Nanobody substitutions against ferrous iron transport protein A

The target is ferrous iron transport protein A from Gammaproteobacteria, possibly a single domain of it: MPAAVSLNQLPKGAWAVVRRLAGGSELASRLAGLGLVVGARLVVLQNAGHGPMLVNVRDTRIALGRGEATKVLVEEAAP

The starting binder is a nanobody, numbered sequentially along its chain: QVKLQESGGGLVQPGESLTLSCAVSVRLFSNIGLGWYRQAPGKQREMVASILANGRANYLDSVKGRFTVSRDNTKNTVKLQMNSLKPEDTAIYYCNANVIRGYDVDEYWGQGTQVTVSS

Predicted structure:
């Protein structure tokens, strides 16, 4: 069974699918409003280790605070 | 509380190798993801390598083929083997851990170790 990992561990260019949103319902609701729901496919555009992490979800660029990105659990995916 | 302690930094000549090591204060179970970041003078911190709980490693494009990340769950360590070092690899290198705890994920950082490759 594939193991989920924190989104903040994936480098620029990595593709992933959202598997779980940790950190509670308020965070999950906010991210859902941005299209980051379980099953959503994303690619990492920027991960500097500080400041916002940038991802692309269905042609939409989304900025995530690092604390938020840490709580997005994903499975790596092929391009 | 997870604590991370880097070691192995130093001053080297271009083309030489260094091995960075990070001691982790807790057992390295499958819920712990590990990585290495670096921050060069005047630049923003960047991810260099990560090693996921499933053992899969990811690398910054500019270090692929030169750097290798590994983890030893028996010794509670993660290492970064850095070969063919270049002056642009000069930076403070930080160990990073992500610990998944049911409904939450916690992130931890080490203090950093300096790597200097003379130009």
């Amino acid at each position: 069974m594939p193991a989920a990992v924190s989104l903040n561990q994936l480098p620029k260019g990595a593709w992933a699918v959202v598997r779980r949103l940790a950190g509670g319902s308020e965070l999950a609701s906010r991210l859902a409003g941005l299209g980051l729901v379980v099953g959503a496919r994303l690619v990492v555009l920027q991960n500097a280790g500080h400041g916002p992490m940038l991802v692309n979800v269905r042609d939409t660029r989304i900025a995530l605070g690092r604390g938020e990105a840490t709580k997005v659990l994903v499975e790596e995916a092929a391009p | 509380q997870v604590k991370l302690q880097e070691s192995g930094g130093g001053l080297v000549q271009p083309g030489e190798s260094l091995t960075l090591s990070c001691a982790v204060s807790v057992r390295l179970f499958s819920n712990i993801g590990l990585g290495w970041y670096r921050q060069a003078p005047g630049k923003q911190r960047e991810m260099v390598a990560s090693i996921l709980a499933n053992g899969r490693a990811n690398y910054l494009d500019s270090v692929k083929g030169r750097f290798t990340v590994s983890r030893d769950n028996t010794k509670n360590t993660v290492k970064l083997q850095m070969n063919s070092l270049k002056p642009e690899d000069t930076a403070i290198y930080y160990c990073n851990a992500n610990v998944i705890r049911g409904y939450d994920v916690d992130e931890y950082w080490g203090q950093g170790t300096q790597v200097t490759v003379s130009s």

All structures and binding effects here are computed, and however reasonable they look, none has been measured.

The first design, G102→S in the binder's CDR3, is predicted to be advantageous. Glycine and serine both make a backbone hydrogen bond to target R20, so the side chain adds no contact that explains the gain. Nearby, binder V105 begins packing against target K71, while binder R45 stops packing against target H50. S102 is carried forward.

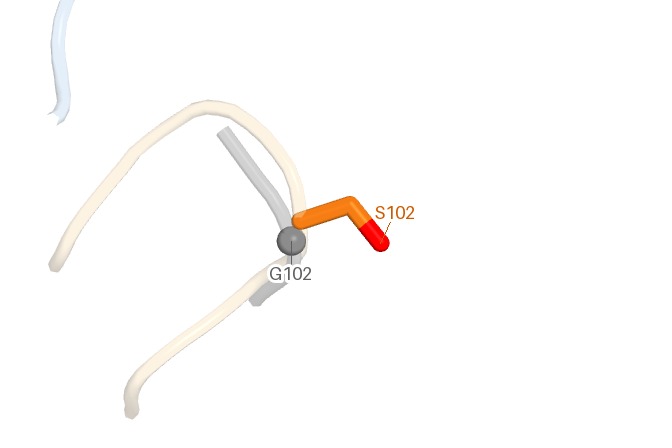
Binder G102→S, with no target residue near enough to draw; close-ups show old side chains in gray, new ones in orange and target residues in blue. The close-ups each come from a single predicted structure, whose polar contacts are dashed; the text counts only contacts that most of the models share.

With G33→N/S102→N, computed binding goes down sharply. Binder G33, in CDR1, only grazes target Q9, and S102 bonds to target R20 through its backbone. The variant cannot be placed reliably on the target, and neither substitution can be blamed individually.

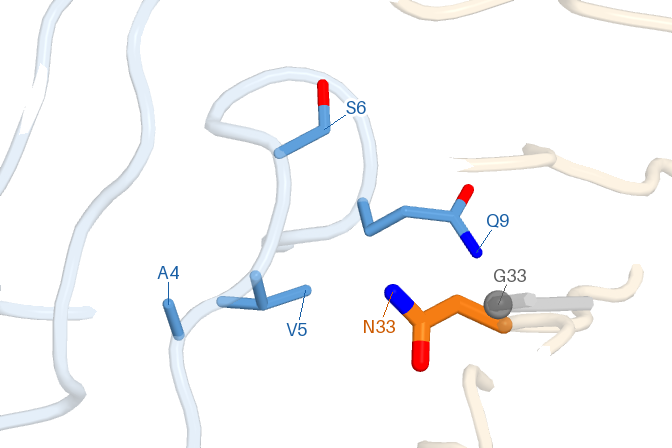
Binder G33→N beside target A4, V5, S6 and Q9.

V105→L, in CDR3, is predicted to be severely damaging. The valine rests against target T70, K71 and L73, whereas the leucine design has no dependable binding geometry. Leucine is just as hydrophobic but longer, which suggests that room here is limited.

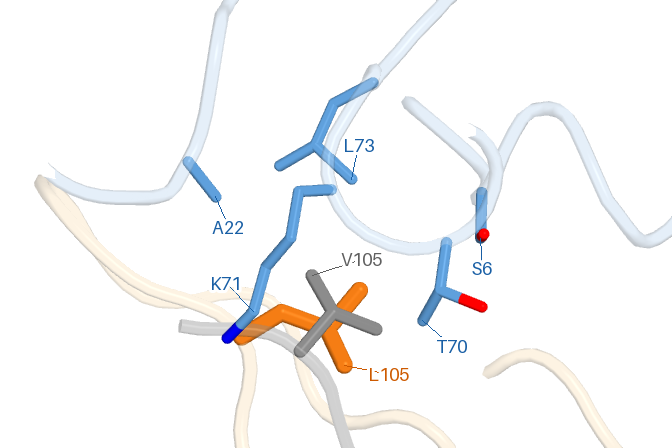
Binder V105→L among target S6, A22, T70, K71 and L73.

V105→A makes computed binding go up. Alanine gives up valine's packing on target K71 and L73, keeps T70, and makes a backbone hydrogen bond to K71. A small side chain may let the loop settle against this helical part of the target. Elsewhere, hydrogen bonds form from binder L34 to target Q9 and from binder Q44 and R45 to target H50, although binder Y37 and M47 lose some contacts. The best design so far now carries S102 and A105.

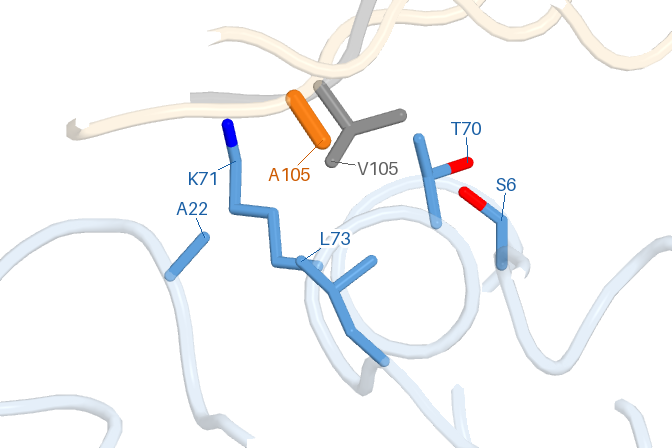
Binder V105→A among target S6, A22, T70, K71 and L73.

The pair G33→A/L52→I is predicted to be highly damaging. Binder L52, in CDR2, packs against target V5, Q9, L10 and E76, but the variant yields no trustworthy complex. Either the added methyl at 33 or isoleucine's branching near the backbone could disturb the fit.

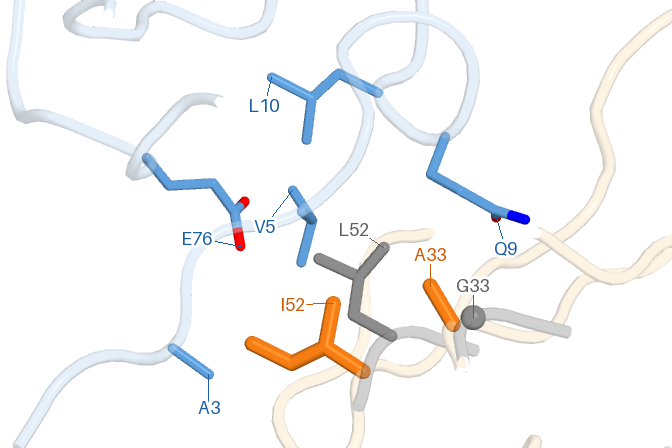
Binder G33→A/L52→I near target A3, V5, Q9, L10 and E76.

F29→S/S102→G leaves computed binding about level. Binder position 29, in CDR1, makes no lasting target contact with either side chain, and the restored glycine keeps the backbone bond to target R20. Binder Y37 gains contacts while L34, Q44 and M47 lose hydrogen bonds. Neither substitution is kept.

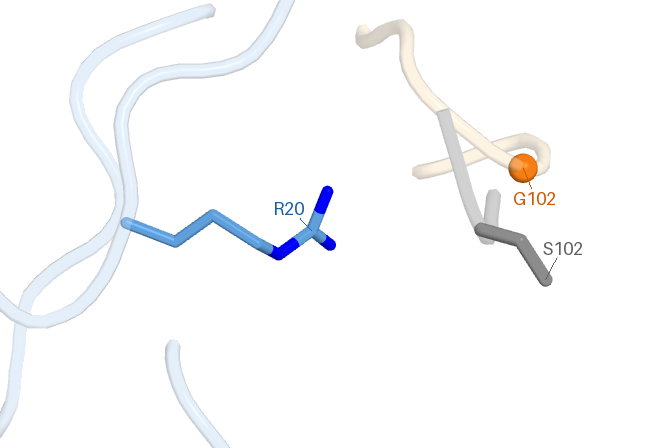
Binder S102→G beside target R20.

F29→S alone is predicted to be tolerated. Position 29 again has no stable contact, and the shifts elsewhere are similar. Since this design and the previous one fare alike, serine at 102 seems to matter little in this background. The best design so far is unchanged.

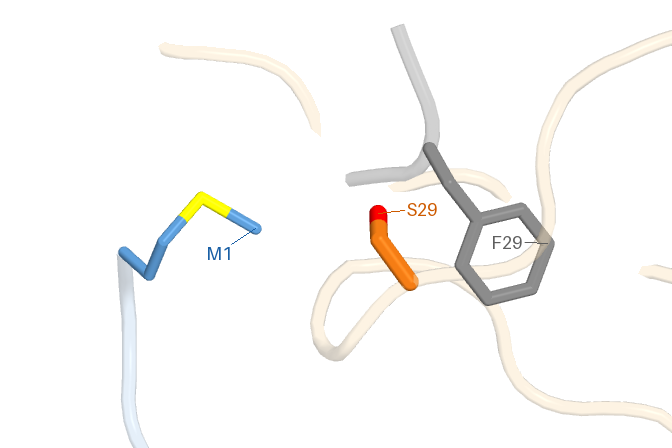
Binder F29→S near target M1.

Computed binding goes down with N54→F/E107→Y. In CDR2, N54 only brushes target E76, while phenylalanine packs on target P2 and A3. In CDR3, E107 has a hydrogen bond to target N8 and a salt bridge to target R66; tyrosine replaces these with packing on R66 and T70. Binder L52 also loses its packing on target E76. Losing the charge pair is a plausible cause, though the two substitutions are not separated.

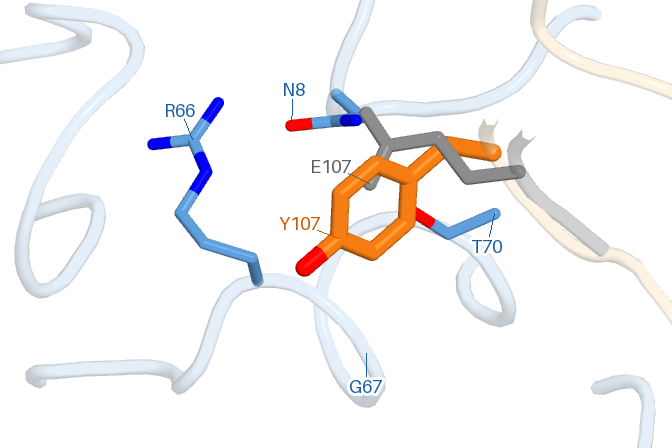
Binder E107→Y among target N8, R66, G67 and T70.

A53→G, in CDR2, is predicted to be tolerated, with no clear gain. Neither residue keeps a contact with the target, so removing the methyl group has little direct effect on the interface. It is not adopted here.

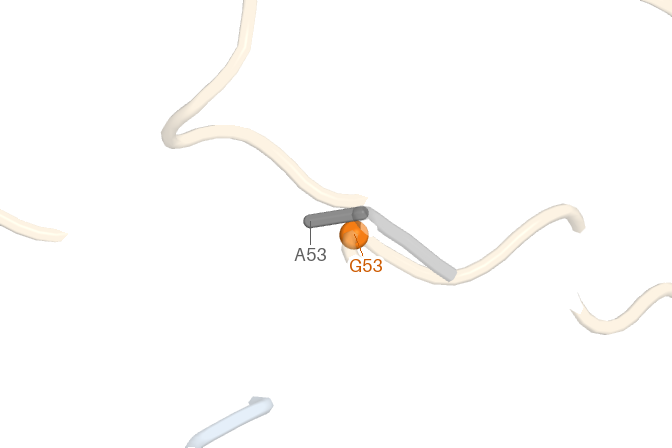
Binder A53→G, with no target residue close enough to draw.

For G33→I, computed binding goes down steeply. Glycine lies just within reach of target Q9, and with isoleucine no convincing bound arrangement emerges. This isolates position 33, and all three designs that add a side chain there fare badly. The site may need glycine's small size or its backbone freedom.

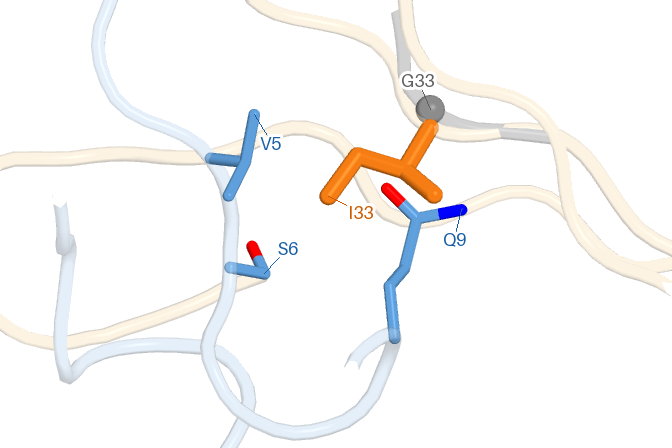
Binder G33→I, superimposed on the earlier design's pose, beside target V5, S6 and Q9.

The CDR2 substitution R56→N is predicted to be damaging. Arginine packs against target E76 and forms a salt bridge with it, whereas the shorter, neutral asparagine offers only a hydrogen bond. This acidic strand residue appears to prefer a long, positive partner.

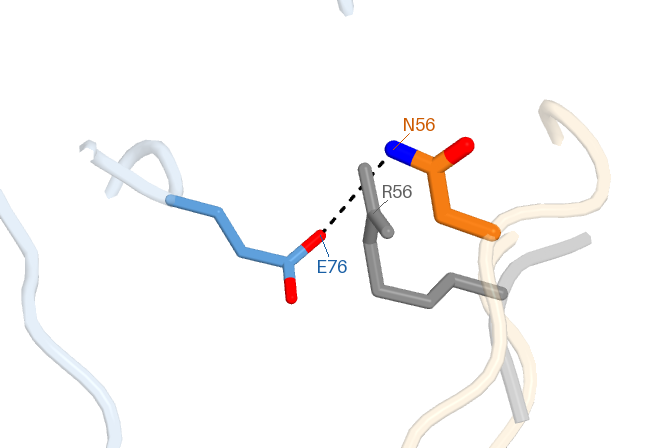
Binder R56→N beside target E76.

A53→W/D104→Q sends computed binding down. Tryptophan reaches target A3, giving position 53 a contact that alanine lacks. In CDR3, however, D104's salt bridge to target K71 disappears, and glutamine merely skims target A22. The lost charge is a likely contributor, but this pair cannot establish that.

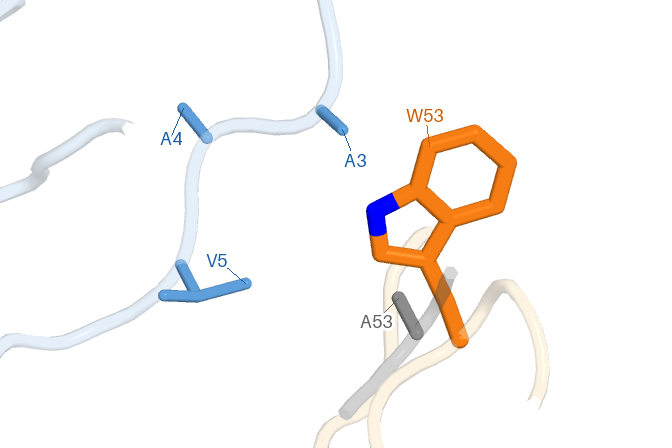
Binder A53→W near target A3, A4 and V5.

Together, F29→S/A53→G are predicted to be advantageous, although each alone changes little. Neither position holds a target contact before or after. Binder Y37 gains a hydrogen bond to the backbone of target N8 and packing on A48, and binder M47 packs on target P11, while hydrogen bonds to target R66 and H50 are lost. The benefit may be indirect, as the contacts offer no clear explanation. Both substitutions join the best design so far.

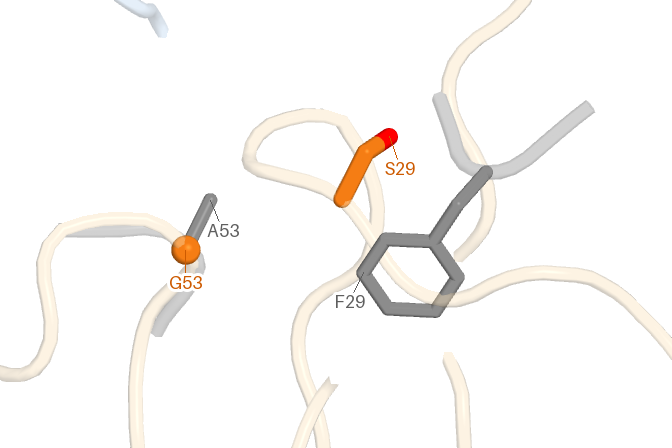
Binder F29→S/A53→G, with no target residue close enough to draw.

Computed binding goes up with L52→M. Leucine packs against target V5, Q9 and E76, and methionine against V5 alone. Meanwhile binder Y37 gains hydrogen bonds to target N47 and R66, and binder E107 packs on R66. The flexible, unbranched side chain may allow the rest of the interface to seat better. M52 is retained.

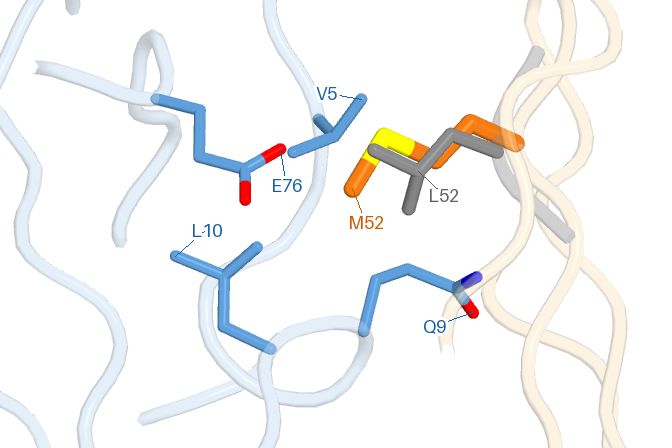
Binder L52→M among target V5, Q9, L10 and E76.

On its own, D104→Q is predicted to be very damaging. The salt bridge to target K71 again gives way to a glancing contact with target A22, and binder Y37, R45 and N98 lose contacts too. Glutamine is polar but uncharged, which points to the importance of aspartate's negative charge.

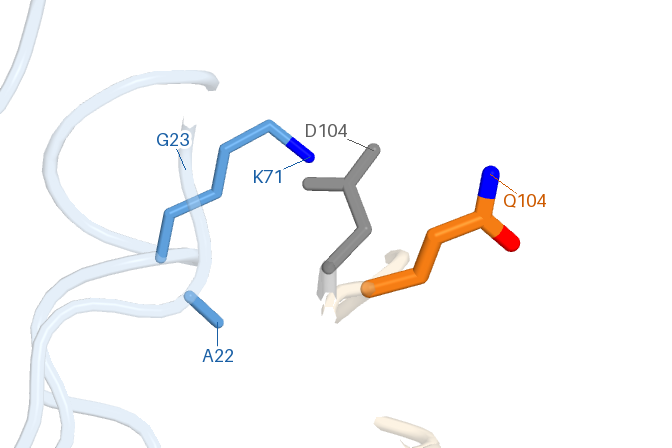
Binder D104→Q near target A22, G23 and K71.

N96→T, at the base of CDR3, makes computed binding go far down. Asparagine only lightly meets target Q9, and threonine has no persistent contact, which hardly explains so large a loss. However, binder N98 loses its packing on target N8 and its hydrogen bond to T70, and binder E46 loses its backbone bond to target A48. N96 may therefore help position its neighbors.

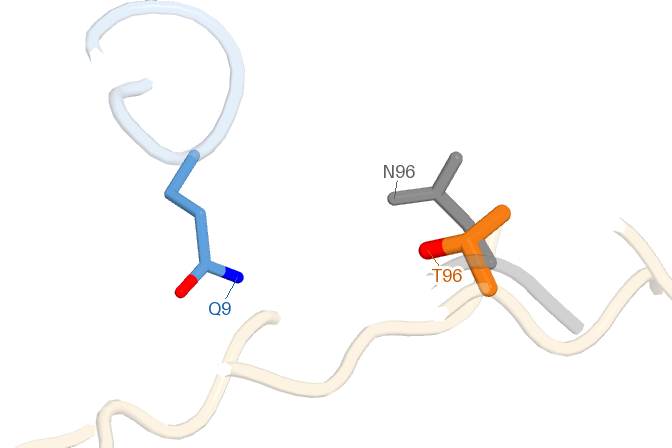
Binder N96→T beside target Q9.

D104→L is predicted to be strongly damaging. Leucine cannot form the salt bridge to target K71 and finds no regular contact in its place, while binder L34, R45 and N98 lose interactions. Polar and hydrophobic replacements thus both fall short, supporting a need for negative charge here.

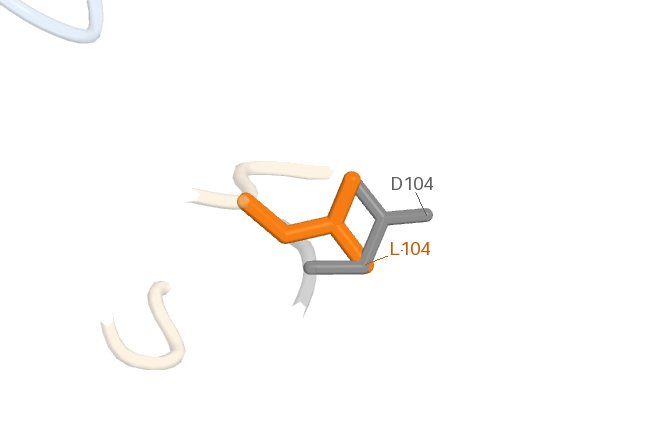
Binder D104→L, with the old binder superimposed on the new pose and no target residue close enough to draw.

The best design overall carries F29→S/L52→M/A53→G/G102→S/V105→A. It is predicted to bind far better than the starting nanobody, with a confidently modelled interface.

Its sequence is: QVKLQESGGGLVQPGESLTLSCAVSVRLSSNIGLGWYRQAPGKQREMVASIMGNGRANYLDSVKGRFTVSRDNTKNTVKLQMNSLKPEDTAIYYCNANVIRSYDADEYWGQGTQVTVSS

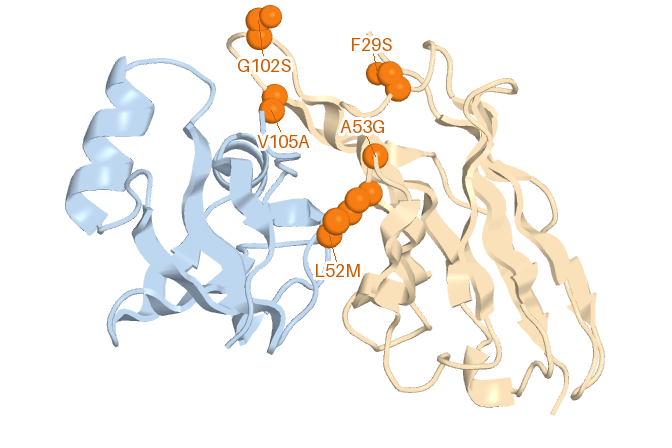
The final complex, with the target in pale blue, the binder in pale orange and side chains that differ from the start as orange spheres.

For this target, the predictions favor matching its charges. The clearest cases are binder D104 opposite target K71 and binder R56 opposite target E76. Binder E107 opposite target R66 fits the pattern, though it is changed only in a pair. Binder D106 also pairs with K71 in the final model.

Around those charges, the predictions favor small or flexible binder residues: glycine at 33, alanine at 105 and methionine at 52, against target V5. They also favor keeping N96, and combining S29 with G53. Binder positions 102 and 103 hold target R20 and G23 through backbone hydrogen bonds. The modelled interface further rests on positions never varied here, including polar N98 at target N8 and Q9, hydrophobic I100 at target V5 and L73, and the framework residues Y37, R45, M47 and W109 on the target's Q9–P11 and N47–H50 loops.

The changes to avoid are neutralizing the salt bridges, adding a side chain at binder position 33, lengthening the one at 105 and placing threonine at 96. A residue that scarcely contacts the target is not necessarily free to change.